The binder covers a stretch of strands and adjoining loops on an MSP domain protein from the nematode Teladorsagia circumcincta, a surface where hydrophobic side chains lie beside lysines. All binding outcomes here are predictions, drawn from computed models of the complex rather than from measurements.

Target sequence, possibly one domain of the protein: MYIAGGIKLSASSLAWEPKKGQQVLKVTNNLKKKQAMKLKCSNNEMYKVNPVFAMLDVGKSLDIVISRTGGPVKPEKILVLTTPVGKSFFSKDYCTSFGNYNRF

Starting binder, a 73-residue minibinder: SNYPPISARNLDIFENLLEDFKDAVIEMAMIRAAGGKSKKAQKRLKQLRKRAKKLLKKIRKYMKRYGINVYIL

Backbone model:
Amino acid sequence: MYIAGGIKLSASSLAWEPKKGQQVLKVTNNLKKKQAMKLKCSNNEMYKVNPVFAMLDVGKSLDIVISRTGGPVKPEKILVLTTPVGKSFFSKDYCTSFGNYNRF
Amino acid sequence: SNYPPISARNLDIFENLLEDFKDAVIEMAMIRAAGGKSKKAQKRLKQLRKRAKKLLKKIRKYMKRYGINVYIL
Repeated sequence: MYIAGGIKLSASSLAWEPKKGQQVLKVTNNLKKKQAMKLKCSNNEMYKVNPVFAMLDVGKSLDIVISRTGGPVKPEKILVLTTPVGKSFFSKDYCTSFGNYNRF
Repeated sequence: SNYPPISARNLDIFENLLEDFKDAVIEMAMIRAAGGKSKKAQKRLKQLRKRAKKLLKKIRKYMKRYGINVYIL
């Protein structure tokens, strides 16, 4: 189990076999504020991340499904970006901070 | 206190800073793996260290301003 900056990740790395498969990364918000969260993968052809964008309430967890399509295993990176969403900014515009603008 | 929301433009700028930082670090690693001892290689490493330091400073400023956390797996 890996904890950094109050966001808890269920793993610090993921190991894959060279075949189709899925793994789940659980993300828990132990920060004091609700977070907008965006995930990015260095190889979107081989790996699909679901969801890419989510809101995560204080103290809540979310499962991220990472699906591998196949092929050889090479080092890749997954970034988890979080930013607070306060009540003064709670509106339809929270999607603008992490919305669909910058998809992989 | 509350953080200001990050605009789509500023999020794009931040993500590009991360990519540029990654590229600088990768190039430094490649030069070192190739031996990295020539005067040309050492000059390039010095330039890349300066660039990486400048990029990291900007990345930290964005993270502080917008409350951004970055986790890498």

The binder has two helices and a terminal strand that pairs with target I78, V80 and T82. Each mutant is compared with the parent, the best binder so far, and mutated positions always belong to the binder.

Problem: Is predicted binding weaker or stronger with L to E at position 11 and L to F at position 73?

Solution: Weaker, and the mutant cannot be placed reliably. In the parent, L11 rests on target F98, and L73 on target L9 and L25. A charge beside the aromatic ring, or extra bulk at the strand's end, could be responsible.

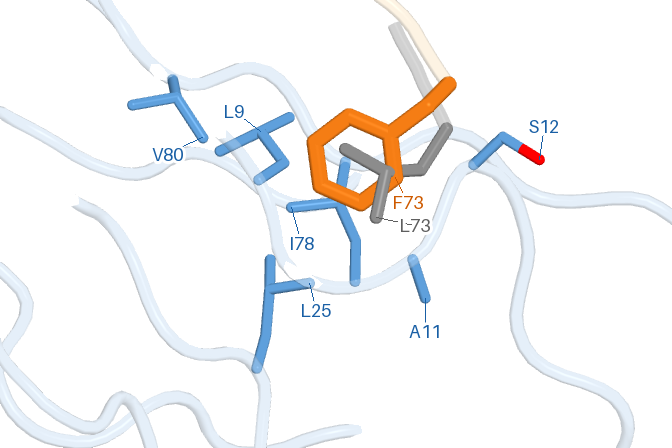
L to F at position 73 near target L9, L25 and I78, with the old side chain gray, the new one orange and target residues blue. Here and below, any dashes link polar atoms that lie close in one sampled model; the discussion ignores those that don't recur across predictions.

Problem: With N to Y at position 69 and Y to E at position 71, would the binder hold the target more firmly?

Solution: No, less firmly in the prediction, with its position uncertain. The parent's N69 hydrogen-bonds to target T82, while Y71 covers target I7, L9 and V80. Glutamate probably suits that hydrophobic patch poorly, though either mutation may contribute.

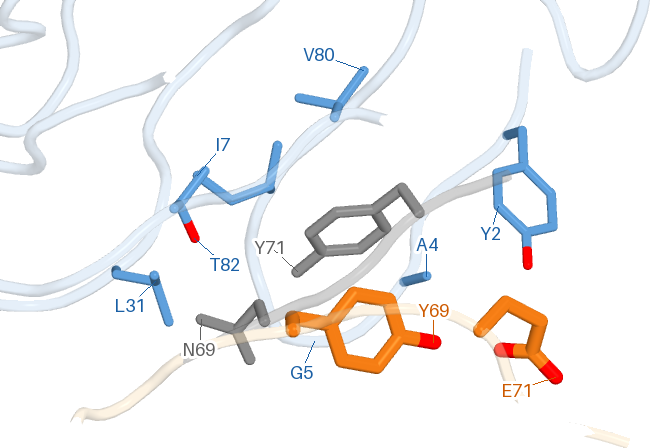
N to Y at position 69 and Y to E at position 71, overlaid on the parent's pose near target I7, V80 and T82.

Problem: Do Y to V at position 3 and E to I at position 15 make a weaker binder?

Solution: Yes, it is predicted to be weaker, and no dependable complex emerges. Y3 lies against target P84, and E15 forms salt bridges with target K38 and K40. Valine offers less surface, and isoleucine cannot pair with a charge.

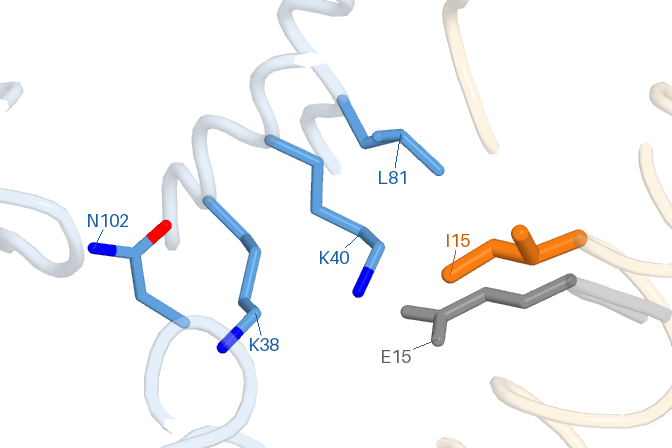
E to I at position 15 near target K38, K40 and L81.

Problem: Would a mutant with A to Q at position 8 and Y to T at position 71 lose grip?

Solution: Yes, its predicted grip loosens, leaving the docking in doubt. A8 only grazes target T96. Threonine is smaller and more polar than Y71 and may cover target I7 and L9 poorly, but glutamine's part cannot be separated.

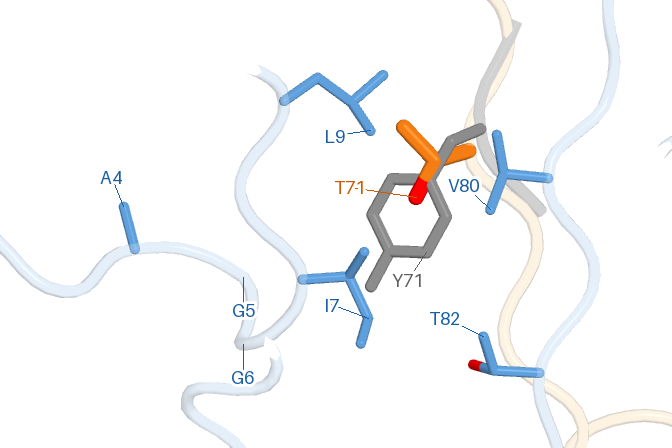
Y to T at position 71 near target I7, L9 and V80.

Problem: Weaker or stronger, with Y to F at position 3 and Y to M at position 66?

Solution: Weaker in the model, which settles on no clear arrangement. Phenylalanine keeps the ring that meets target P84, and Y66's hydrogen bond to target T83 involves backbone. These contacts do not readily explain the loss.

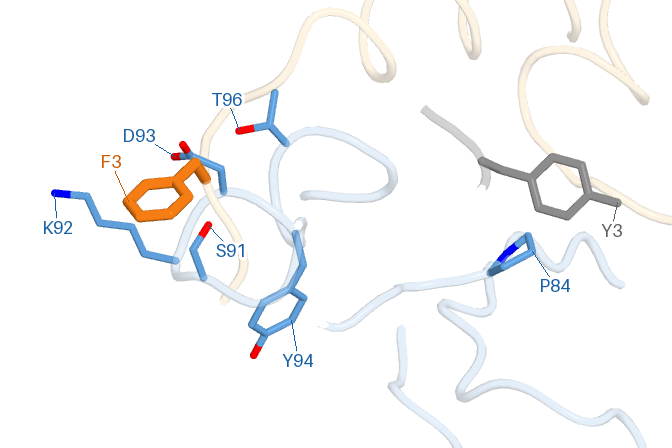
Y to F at position 3, overlaid on the parent's pose near target P84 and Y94.

Problem: Would I to V at position 6 and V to E at position 70 give a firmer hold?

Solution: No, the computed hold is less firm and the placement unreliable. I6 only brushes target T96 and S97, whereas V70 presses on target L81. Putting a charge against that leucine is a plausible cost.

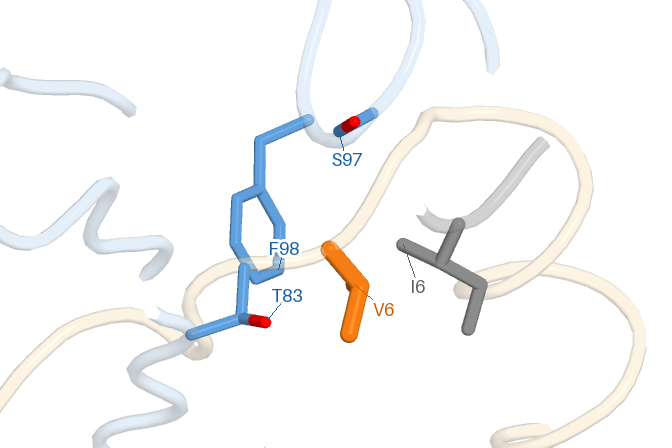
I to V at position 6, overlaid on the parent's pose near target S97 and F98.

Problem: Do S to G at position 7 and L to E at position 73 weaken binding?

Solution: Yes, predicted binding is weaker, with no trustworthy fit. S7 hardly reaches target T96. Glutamate would bring charge to where L73 meets target L9 and L25, while glycine may make the binder's loop floppier.

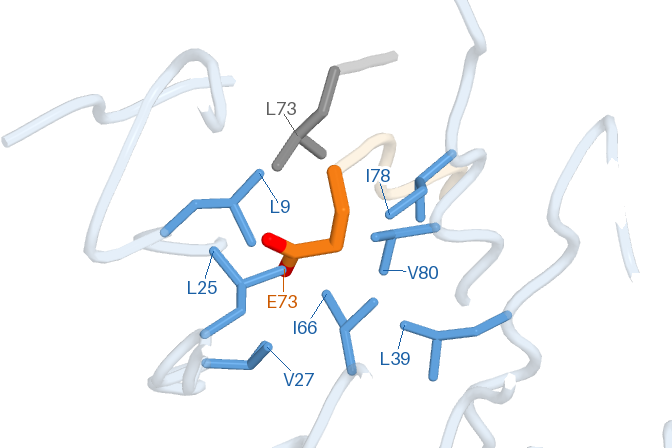
L to E at position 73, overlaid on the parent's pose near target L9, L25 and I78.

Problem: Would the binder lose grip with P to W at position 5 and D to M at position 12?

Solution: Yes, the modelled grip loosens and the complex is ill defined. P5 just skims target F89, and D12 has no lasting partner. The contacts say little, though losing proline could alter the loop's shape.

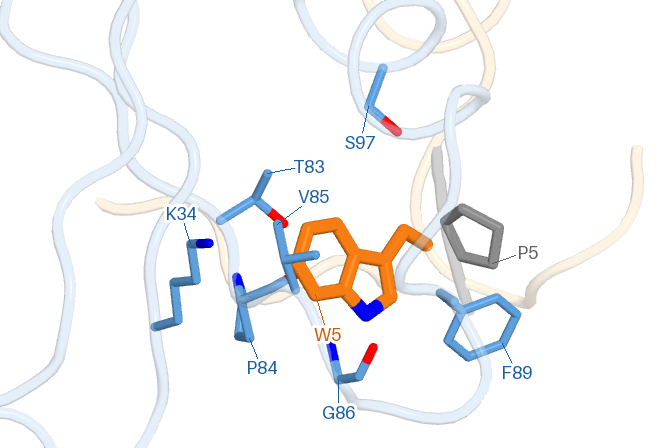
P to W at position 5, overlaid on the parent's pose near target P84 and F89.

Problem: Weaker or stronger, with D to W at position 12 and Y to W at position 71?

Solution: Weaker, by prediction, and without a convincing binding mode. Tryptophan may fit target I7, L9 and V80 less well than Y71 does. However, both mutants that replace D12 fare worse, so that residue could matter despite lacking a steady contact.

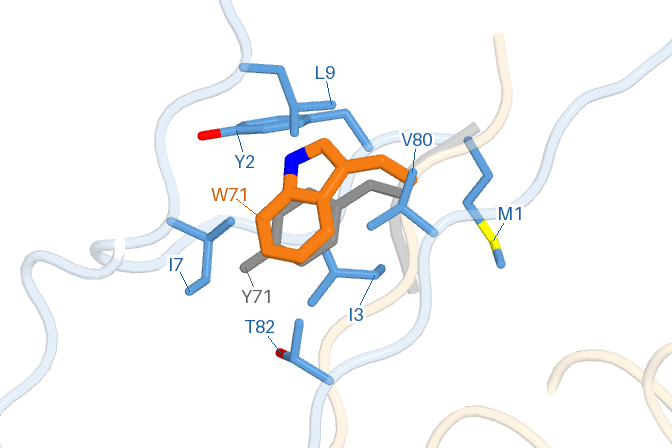
Y to W at position 71 near target I7, L9 and V80.

Problem: Would Y to R at position 66 and Y to H at position 71 make the hold firmer?

Solution: No, it is predicted to be less firm, and the binder's location is unresolved. Arginine adds charge near the hydrogen bond to target T83. Histidine keeps a ring for target I7 and L9, but a more polar one, which may suit them less.

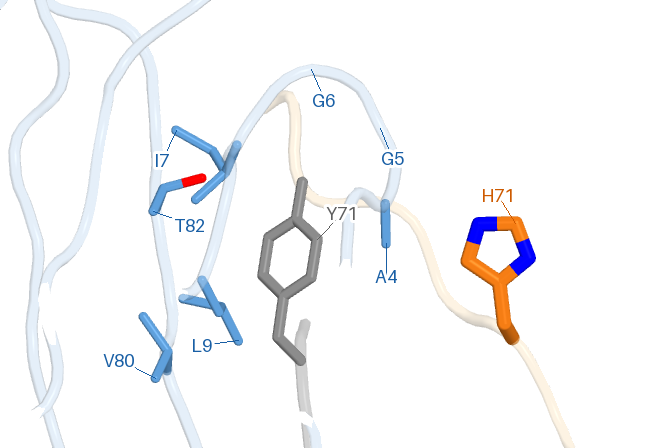
Y to H at position 71, overlaid on the parent's pose near target I7, L9 and V80.

Problem: Do S to N at position 1 and E to F at position 19 make a weaker binder?

Solution: No, a far stronger one in the prediction, and it becomes the parent. E19 has no steady partner, but F19 nestles against target K40, S42, K77 and L79. Leucine and the hydrocarbon stems of lysines make a good bed for a ring. The binder shifts, bringing L11 onto target K38, and E15 and L18 onto target L79, while I72 leaves target K77. Position 1 loses its hydrogen bond to target K33, so F19 is the likelier source of the gain, though it is not tested alone.

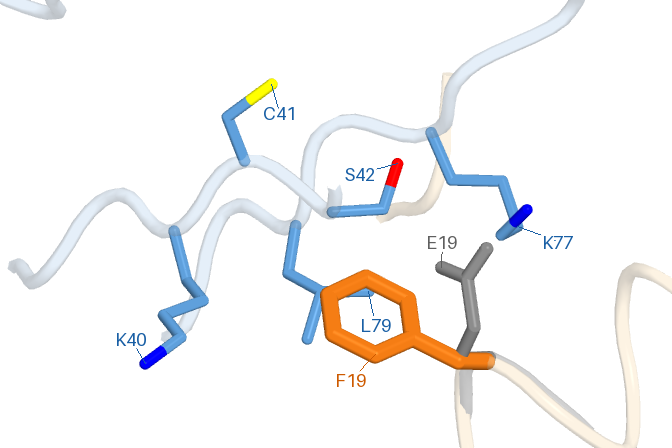
E to F at position 19 near target K40, S42, K77 and L79.

Problem: Would a mutant with F to W at position 14 and L to K at position 73 lose grip?

Solution: Yes, its predicted grip loosens greatly, and no reliable complex forms in the model. F14 lightly touches target L81, while L73 sits against target L9, S12 and L25. Lysine probably suits that largely nonpolar site poorly, and tryptophan may add crowding.

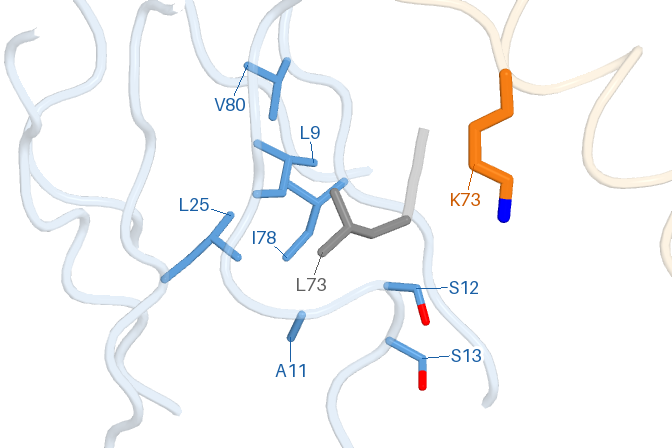
L to K at position 73, overlaid on the parent's pose near target L9, S12 and L25.

Problem: Weaker or stronger, with N to L at position 2 and V to L at position 70?

Solution: Far weaker as computed, with the docking uncertain. N2 has no steady partner in this parent, and V70 rests on target L81. Leucine stays hydrophobic, so valine's compact, strand-favoring shape may matter, although position 2 cannot be excluded.

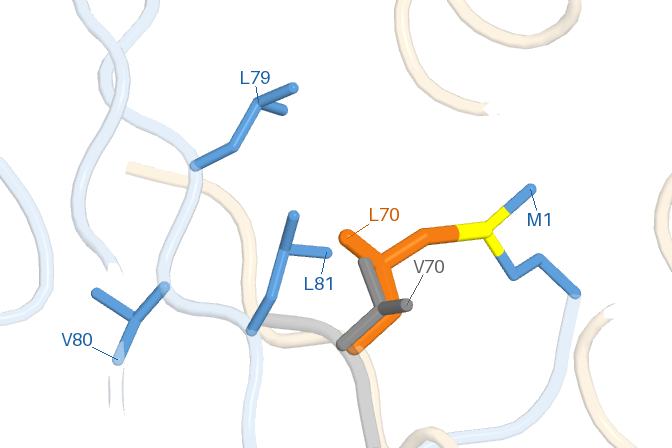
V to L at position 70 near target L79 and L81.

Problem: With S to P at position 7 and I to D at position 26, would the binder hold on more firmly?

Solution: Yes, more firmly in the prediction, and this mutant is the new parent. Neither old residue has a steady target contact, nor does D26, and P7 only grazes target G99. Proline may stiffen the loop before the first helix, but the contacts do not explain the gain.

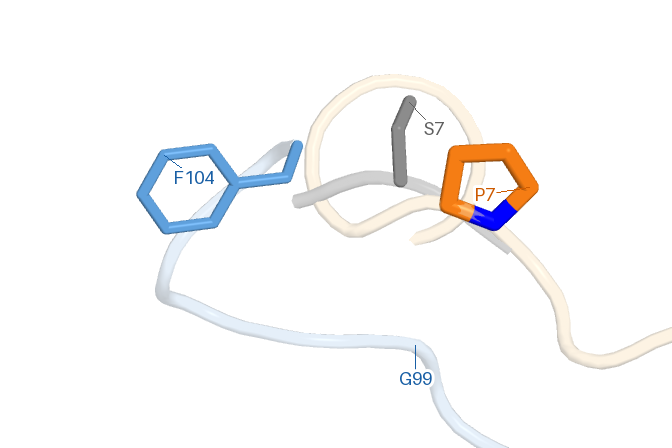
S to P at position 7 near target G99 and F104.

Problem: Do R to L at position 60 and Y to V at position 71 weaken binding?

Solution: No, predicted binding is about unchanged, and the parent stays. Position 60 has no steady contact either way. V71 loses tyrosine's hydrogen bond to the backbone of target I7, but still touches target I7 and L9 and pairs with target V80. L73 gains target S13, L14 and I78, while L11 leaves target F98. In this parent, a ring at position 71 appears dispensable.

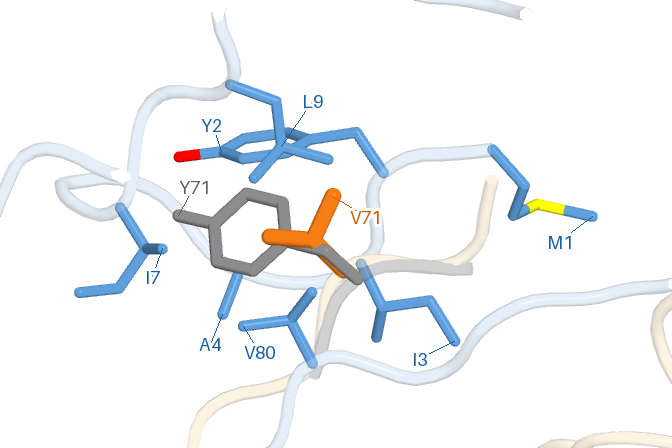
Y to V at position 71 near target I7, L9 and V80.

Problem: Would the binder lose grip with L to R at position 11 and E to M at position 15?

Solution: Yes, the predicted grip is far looser, with no dependable placement. L11 lies against target K38 and F98, and E15 forms a salt bridge with that same lysine. The mutations remove a negative charge and add a positive one, probably a poor exchange beside target K38.

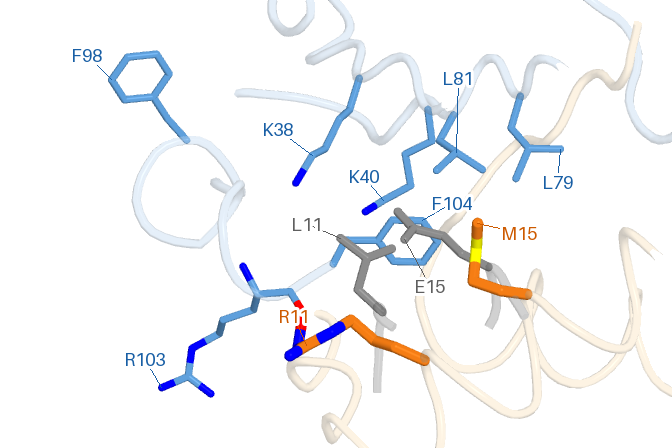
L to R at position 11 and E to M at position 15 near target K38, K40 and F98.

Problem: Weaker or stronger, with L to Y at position 11 and M to K at position 63?

Solution: Far weaker in the model, which yields no clear fit. Tyrosine may be too bulky or polar for leucine's place against target K38 and F98. M63 scarcely meets target I3, though lysine there could disturb the binder's own helix packing.

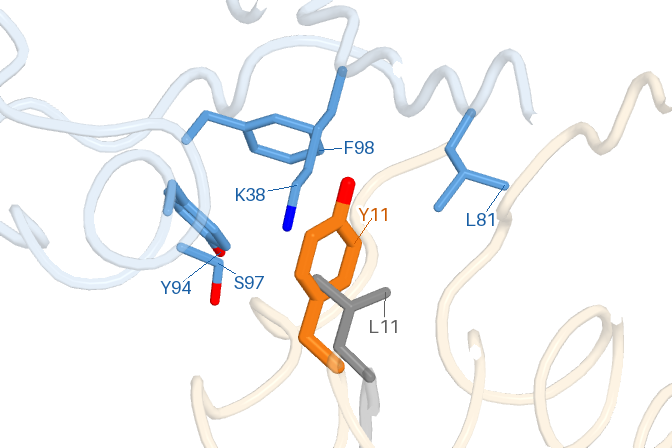
L to Y at position 11 near target K38 and F98.

Problem: Would Y to E at position 66 and N to S at position 69 give a firmer hold?

Solution: No, the predicted hold is less firm. Position 66 trades its backbone hydrogen bond with target T83 for one with target K87. S69 keeps the backbone pairing with target T82 but loses asparagine's additional hydrogen bond. The binder shifts, so I6 gains target A36, M37 and K38, while Y3 leaves target P84 and L11 leaves target F98. The losses apparently outweigh the gains.

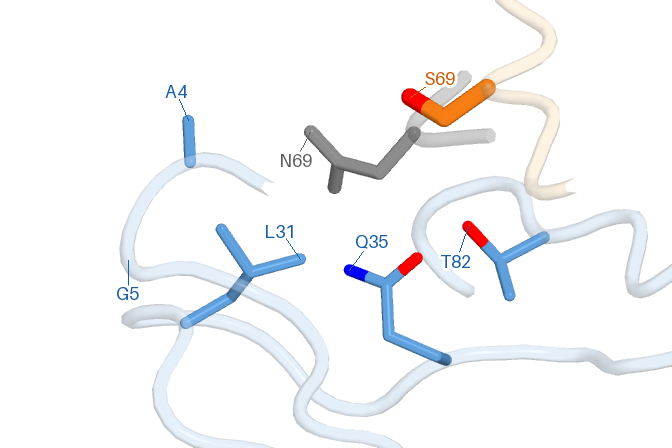
N to S at position 69 near target Q35 and T82.

The best binder overall carries S to N at position 1, S to P at position 7, E to F at position 19 and I to D at position 26. It is predicted to bind far better than the start, through a confidently modelled interface.

Final binder: NNYPPIPARNLDIFENLLFDFKDAVDEMAMIRAAGGKSKKAQKRLKQLRKRAKKLLKKIRKYMKRYGINVYIL

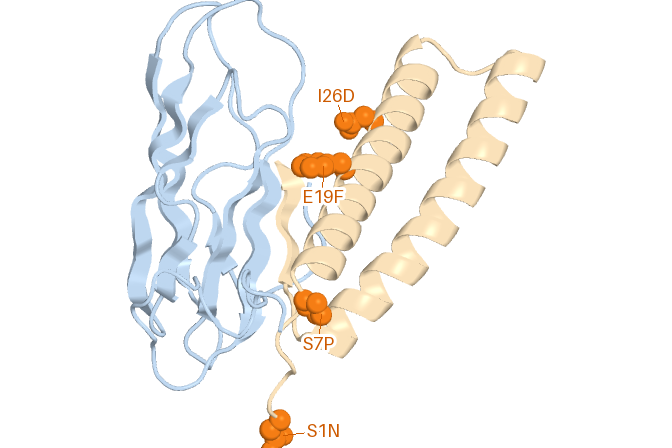
The final complex, with the target pale blue, the binder pale orange and side chains that differ from the start as orange spheres.

The predictions favor a binder strand paired with target I78, V80 and T82. Along it, they favor asparagine at position 69 for target T82, valine at 70 for target L81, tyrosine or valine at 71 for target I7 and L9, isoleucine at 72 for target L79, and leucine at 73 for target L9 and L25.

On the first helix, they favor leucine at 11 against target K38 and F98, glutamate at 15 to pair with target K38, and phenylalanine at 19 among target K40, S42, K77 and L79. In the final model, binder D23 also forms a salt bridge with target K77, and binder Y3, I6 and A8 lie on target P84, F98 and Y101 respectively.

The predictions discourage charged or bulkier replacements at positions 11, 70 and 73, residues more polar than tyrosine at 71, and loss of the acid at 15. Because every mutant carries a pair of mutations, each of these preferences remains an inference.